The target was phosphoribosyl-ATP pyrophosphatase from a Planctomycetota bacterium, an enzyme of histidine biosynthesis. The site was mostly helical, with an adjoining loop, and mixed nonpolar and aromatic side chains with many charged ones.

Target sequence: MRRPGEIFEELERMIVSRRGEPIDRSYTAKLLHAGANKVGGKVVEESGELAMAGVAESDDRVVSECADLLYHTLVLLACRGLPLAAVGAELERRFGTSGLEEKASRGTRATLEVPRE

The binder was a 124-residue nanobody, numbered here sequentially along its chain.

Starting sequence: QVQLQESGGGLVQAGGSLKLSCTASGLTSIINHLGWFRQIARKKREFVASINRNDGSTNYLDSVKGRFIISRDDAKNTLYLQMNSLKPEDTAVYYCAAGVLFKFGTDPEEVEYWGQGTQVTVSS

A model of the two together, with the target as the first chain:
Amino acid sequence: MRRPGEIFEELERMIVSRRGEPIDRSYTAKLLHAGANKVGGKVVEESGELAMAGVAESDDRVVSECADLLYHTLVLLACRGLPLAAVGAELERRFGTSGLEEKASRGTRATLEVPRE
Amino acid sequence: QVQLQESGGGLVQAGGSLKLSCTASGLTSIINHLGWFRQIARKKREFVASINRNDGSTNYLDSVKGRFIISRDDAKNTLYLQMNSLKPEDTAVYYCAAGVLFKFGTDPEEVEYWGQGTQVTVSS
Repeated sequence: MRRPGEIFEELERMIVSRRGEPIDRSYTAKLLHAGANKVGGKVVEESGELAMAGVAESDDRVVSECADLLYHTLVLLACRGLPLAAVGAELERRFGTSGLEEKASRGTRATLEVPRE
Repeated sequence: QVQLQESGGGLVQAGGSLKLSCTASGLTSIINHLGWFRQIARKKREFVASINRNDGSTNYLDSVKGRFIISRDDAKNTLYLQMNSLKPEDTAVYYCAAGVLFKFGTDPEEVEYWGQGTQVTVSS
């Protein structure tokens, strides 16, 4: 049984591995070639399908649409040269910031360590 | 690396049967559907049949429904297409295909991996 994190890392590796493939033979290669604007359109499309599935469709449809959305999201990151690990680091940063620390830094410090982008 | 290799094509008389095989190497867990497409002359590749690896659900081109049966052997990582009651219009190069999208993948533009193809010729 695979952990979700391992599956998404495997998916990322597959996506990156397709970058040099002929665009008429690989859907992922075609998306990577077309670039972030085209892939962003797919992300919007899949998010709409997930939203509709979440309201009115079966659990299987919800999971399916979510998986397709996440796949296209990872392709978009790859178009920008951004690894999944960068998203993980941002989420980890948010978990580490307390409400009290954030209030204090907003009020008094210009030298706030800016979260790395 | 995902590699797909078809076999089982050949020449057969109308009304006859063939069974195509596709052995898959490097097939990872993210590959969620397998299928068969065919190409007649210089036309676009046409969906024939697919099977979802997770739930075993199948889908067929209307003109082959009831005559063709897609199946798989998990232990051998092999996809099959049993083609019965073959007609001259089934003459084509048949391609094994694999993809990662979870919704129905009948569009050849959404395929991620293709085999090399195997010729099926049905004589009248």

All structures and binding effects described here were predicted by computer, and none was measured in a laboratory.

At the start, the nanobody's CDR1 lay against the target's E10, L11 and M14, while its CDR3 stretched from the target's R18 and Y27 to D68 and Y71. Each design made one swap in the incumbent, the best design so far, and was compared with it.

The first design made the swap E110→D in CDR3, where the glutamate rested against the target's Y27. The modelled interaction became much weaker, and the nanobody could not be placed reliably. Aspartate keeps the charge but is one carbon shorter, so it may have lacked the reach to cover the ring.

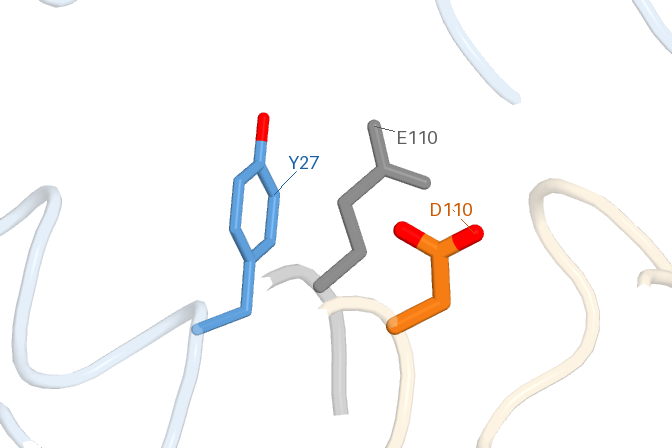
E110→D beside the target's Y27, with the old side chain in gray, the new one in orange and target residues in blue. Throughout, dashed lines are the polar contacts of just the one model drawn; the text goes by what most predictions agree on, which may be fewer bonds.

Next came L101→T, replacing a CDR3 leucine nestled among the target's Y27, D68 and Y71. This weakened the modelled interaction sharply and left the binding position uncertain. Threonine is smaller, more polar and branched near the backbone, probably a poor filler for a space lined with tyrosines.

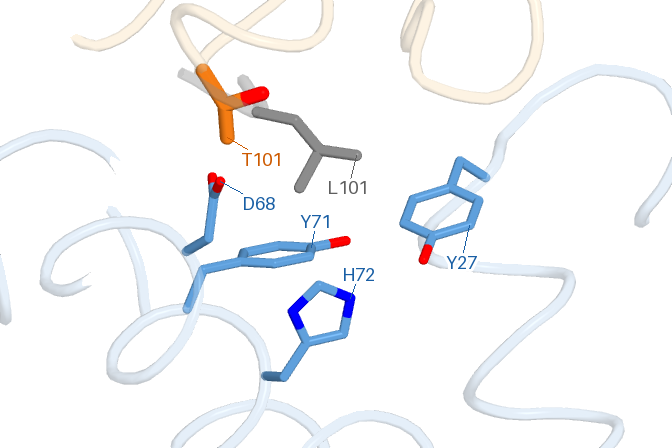
L101→T with the target's Y27, D68, Y71 and H72.

V111→F changed a CDR3 residue whose backbone was hydrogen-bonded to the backbone of the target's Y27. The result was a far weaker modelled interaction, with no dependable pose. The contacts do not explain this, since phenylalanine can make the same backbone bond, though its bulk might have disturbed the loop's shape.

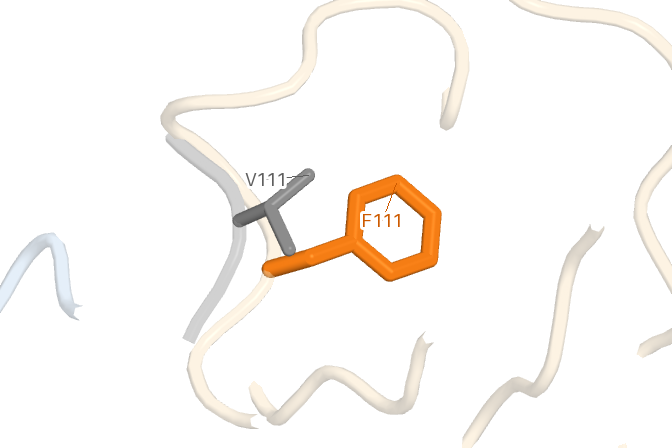
V111→F, with no target residue near enough to be drawn.

Y113→G removed a CDR3 side chain that leaned on the target's R18. The modelled interaction lost a great deal of strength, and no convincing complex emerged. Tyrosine offers a broad face for an arginine to lie against, whereas glycine offers none and loosens the backbone. Either effect could have contributed.

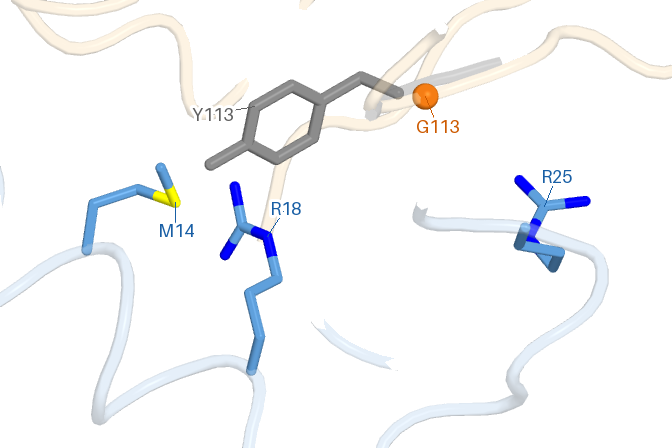
Y113→G with the target's M14, R18 and R25.

In CDR1, T28→K replaced a threonine that touched the target's E10 and hydrogen-bonded to it. A much weaker modelled interaction followed, again without a trustworthy pose. Lysine might seem a natural partner for glutamate, but it was probably too long for this close contact, and the target's R2 carried a positive charge nearby.

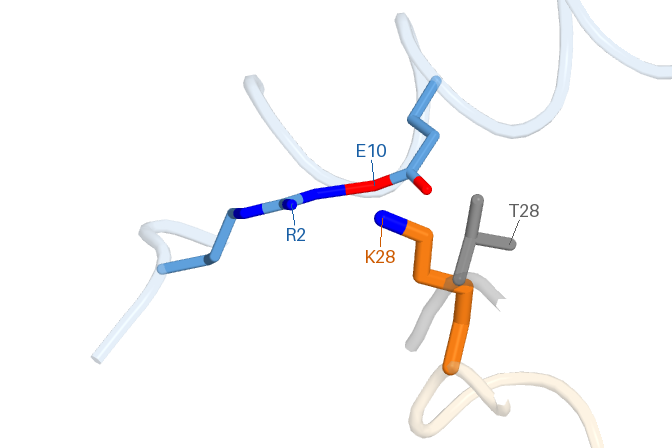
T28→K with the target's R2 and E10.

F102→S altered a CDR3 phenylalanine that lay against the target's S64 and A67 and hydrogen-bonded to D68 through its backbone. The modelled interaction grew stronger, and this design became the incumbent. Serine kept the backbone bond and added a side-chain hydrogen bond to D68. Farther away, the nanobody's W114 and G115 gained backbone hydrogen bonds to the target's R25. A small hydroxyl donor likely suited the carboxylate of D68 better than a large nonpolar ring did.

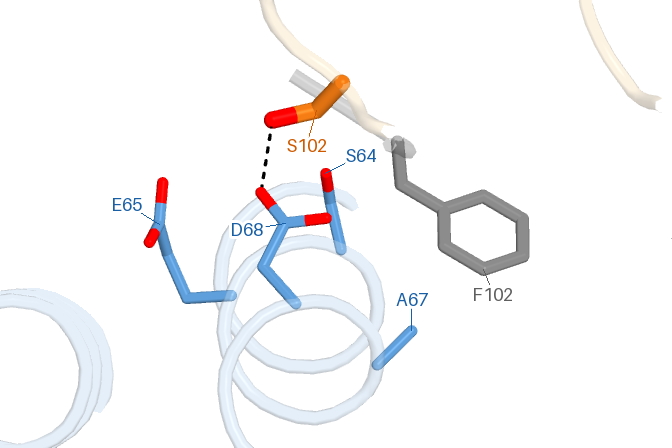
F102→S with the target's S64, E65, A67 and D68.

With S102 in place, E110→D was tried again. The glutamate now formed a salt bridge with the target's K42 as well as touching Y27. The modelled interaction came out far weaker. Aspartate only grazed Y27 and made no salt bridge, and the nanobody's I30, L101 and E112 lost packing against the target's E10, D68 and R18, respectively. The shorter side chain seemed to unsettle the wider interface.

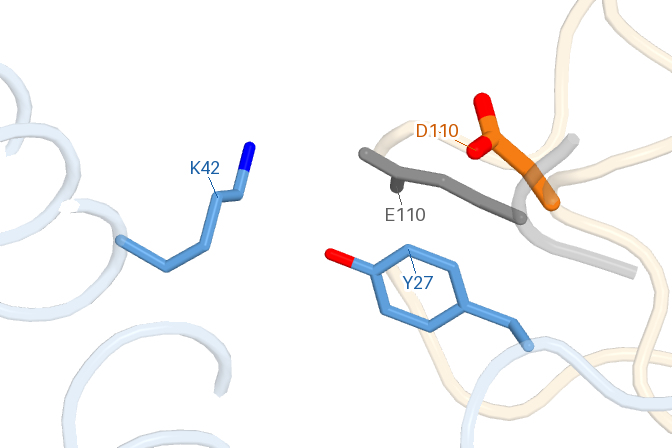
E110→D with the target's Y27 and K42.

Y113→H put a smaller, more polar ring in place of the tyrosine lying against the target's R18. This made the modelled interaction much weaker. Histidine hydrogen-bonded to R18 instead of packing against it, while the nanobody's E112 lost both its packing and its backbone hydrogen bond with that arginine. The tyrosine may have been holding R18 where E112 could engage it.

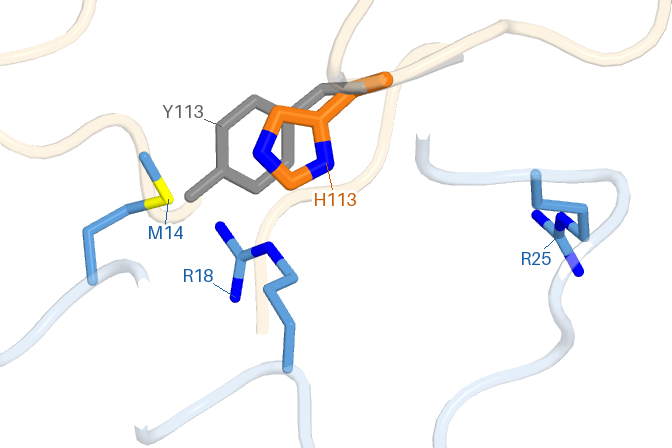
Y113→H with the target's M14, R18 and R25.

E112→N changed a heavily connected CDR3 residue. The glutamate touched the target's M14, R18 and T28, formed a salt bridge and a backbone hydrogen bond with R18, and hydrogen-bonded to the target's S26 and T28. The modelled interaction weakened drastically, and no reliable pose remained. Asparagine is both neutral and shorter, so it presumably could neither pair with the arginine's charge nor span the same network.

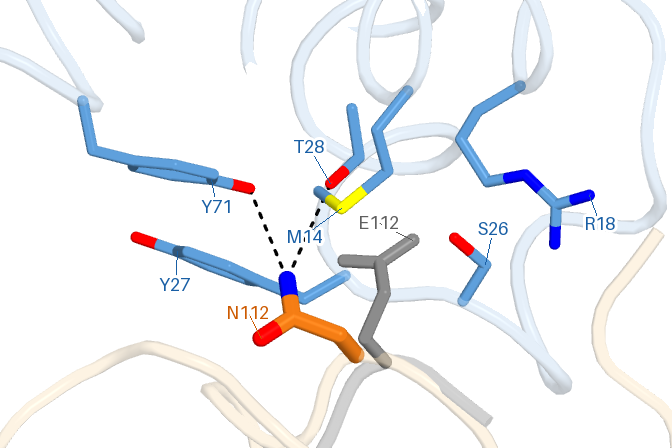
E112→N with the target's M14, R18, S26, Y27, T28 and Y71.

Y113→N offered the target's R18 a small amide in place of the ring it had rested on. The modelled interaction was far weaker than the incumbent's. Asparagine hydrogen-bonded to R18, but the nanobody's E112 again lost its packing and backbone bond there, and G115 lost its bond to the target's R25. Together with glycine and histidine, this suggested that position 113 needed a broad packing surface, for which a hydrogen bond was no substitute.

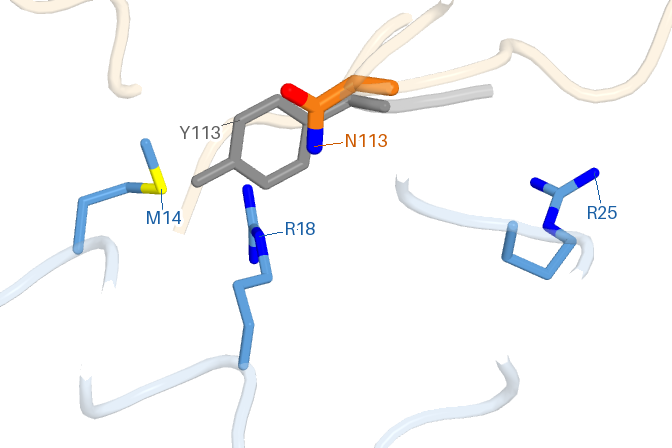
Y113→N with the target's M14, R18 and R25.

Back in CDR1, I30→D replaced an isoleucine in contact with the target's E10 and L11. Here the modelled interaction turned much weaker, and the nanobody's placement became unreliable. The swap probably cost nonpolar contact with the leucine while bringing a negative charge close to the glutamate.

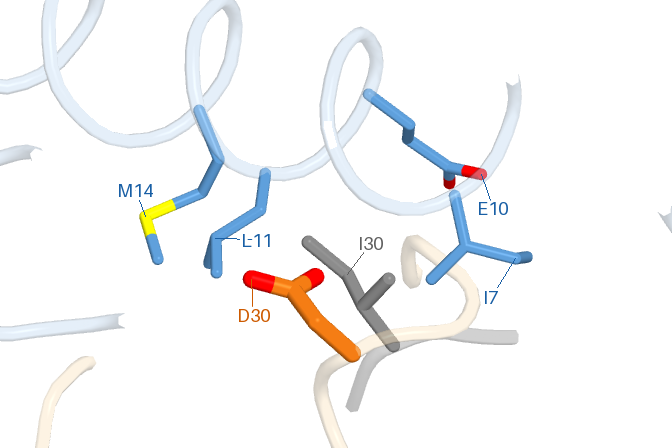
I30→D laid onto the incumbent's pose, with the target's I7, E10, L11 and M14.

S102→P replaced the serine that held the target's D68 through both backbone and side chain. The swap greatly weakened the modelled interaction. Proline still touched D68 but made no hydrogen bond, and the nanobody's L101, E110 and E112 lost packing against the target's D68, Y27 and R18, respectively. Proline has neither a backbone NH nor a hydroxyl to donate, and its rigidity may also have distorted CDR3.

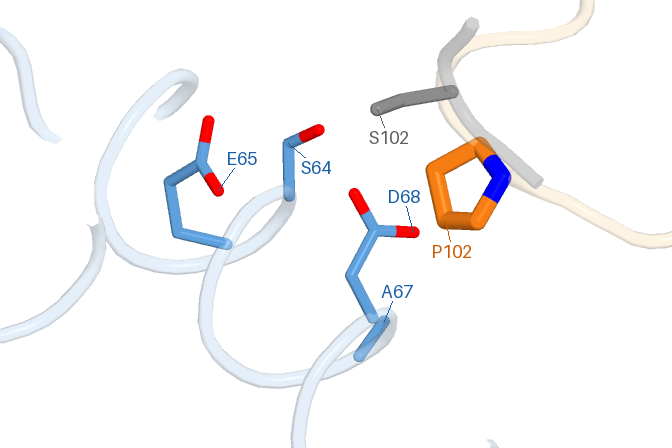
S102→P with the target's S64, E65, A67 and D68.

E110→Y exchanged the glutamate that touched the target's Y27 and paired with K42 for an uncharged aromatic residue. The modelled interaction strengthened, and the new incumbent carried F102→S/E110→Y. Tyrosine kept the contact with Y27, although the salt bridge disappeared, as did the bond from the nanobody's G115 to the target's R25. The contacts alone do not account for the gain, but a ring may cover Y27 better. Set beside the aspartate results, this suggested that reach and surface mattered more here than charge.

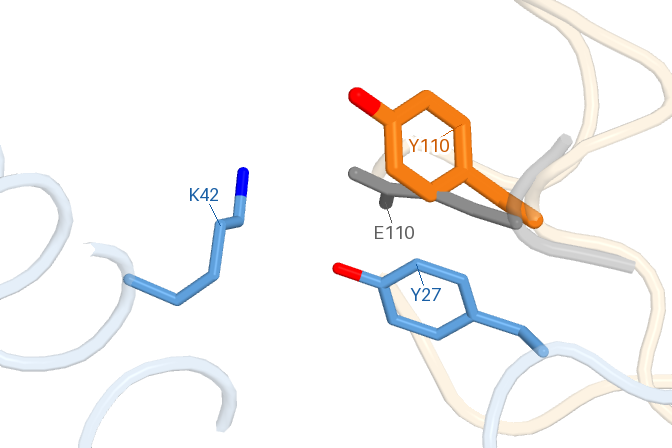
E110→Y with the target's Y27 and K42.

S102→F restored the original phenylalanine alongside Y110, replacing the serine hydrogen-bonded to the target's D68. The modelled interaction got weaker, so serine stayed. Phenylalanine kept the backbone bond and rested against the target's R61 and S64, and the nanobody's K103 gained a salt bridge with the target's E65. These additions apparently did not make up for the missing hydroxyl bond. Serine had now outperformed phenylalanine with either glutamate or tyrosine at position 110.

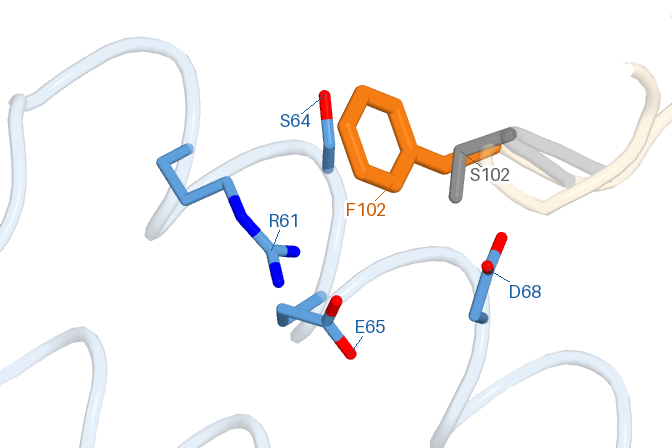
S102→F with the target's R61, S64, E65 and D68.

I30→D was then tried in this incumbent, where the isoleucine touched the target's E10, L11 and M14. The modelled interaction was much weaker, with no credible pose. As before, a carboxylate was probably ill-suited to a largely nonpolar patch bordered by an acid, and the swaps in CDR3 did not offset that.

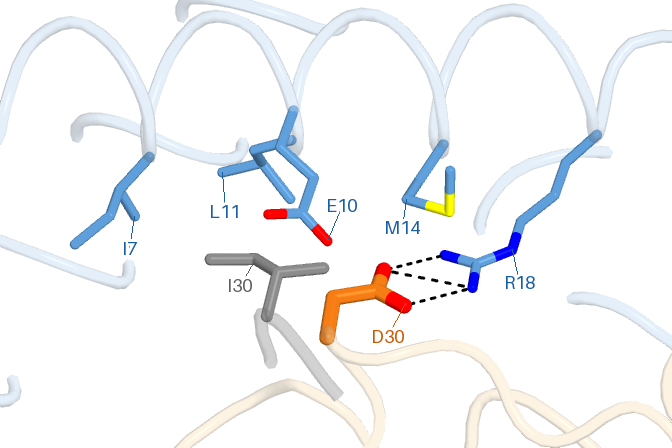
I30→D with the target's I7, E10, L11, M14 and R18.

The best design overall carried F102→S/E110→Y. Its modelled interaction was much stronger than that of the starting nanobody, and its interface was predicted with confidence.

Final sequence: QVQLQESGGGLVQAGGSLKLSCTASGLTSIINHLGWFRQIARKKREFVASINRNDGSTNYLDSVKGRFIISRDDAKNTLYLQMNSLKPEDTAVYYCAAGVLSKFGTDPEYVEYWGQGTQVTVSS

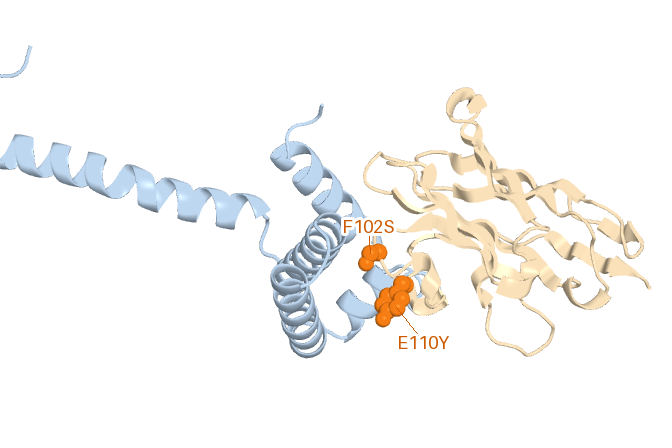
The whole final complex, with the target in pale blue, the nanobody in pale orange and the side chains that differ from the start as orange spheres.

For this target, the predictions favored a CDR3 with leucine at 101 among the target's Y27, Y71 and H72, a small hydrogen-bond donor at 102 for the target's D68, and a large aromatic side chain at 110 against Y27. They also favored a compact valine at 111, whose backbone paired with the target's, and glutamate at 112 with tyrosine at 113 around the target's R18. In CDR1, the preferred residues were a short polar threonine at 28 for the target's E10 and a nonpolar isoleucine at 30 for L11 and M14. The nanobody's K103 and E109 formed salt bridges, with the target's E45, E46 and E49 and with its K30 respectively, but neither was swapped, so their importance remained untested.

The predictions disfavored shrinking the side chains at 101, 110, 112 and 113, adding bulk at 111, and placing lysine at 28 or aspartate at 30. At 102, they argued against phenylalanine and more strongly against proline, which gave up the backbone hydrogen bond to the target's D68.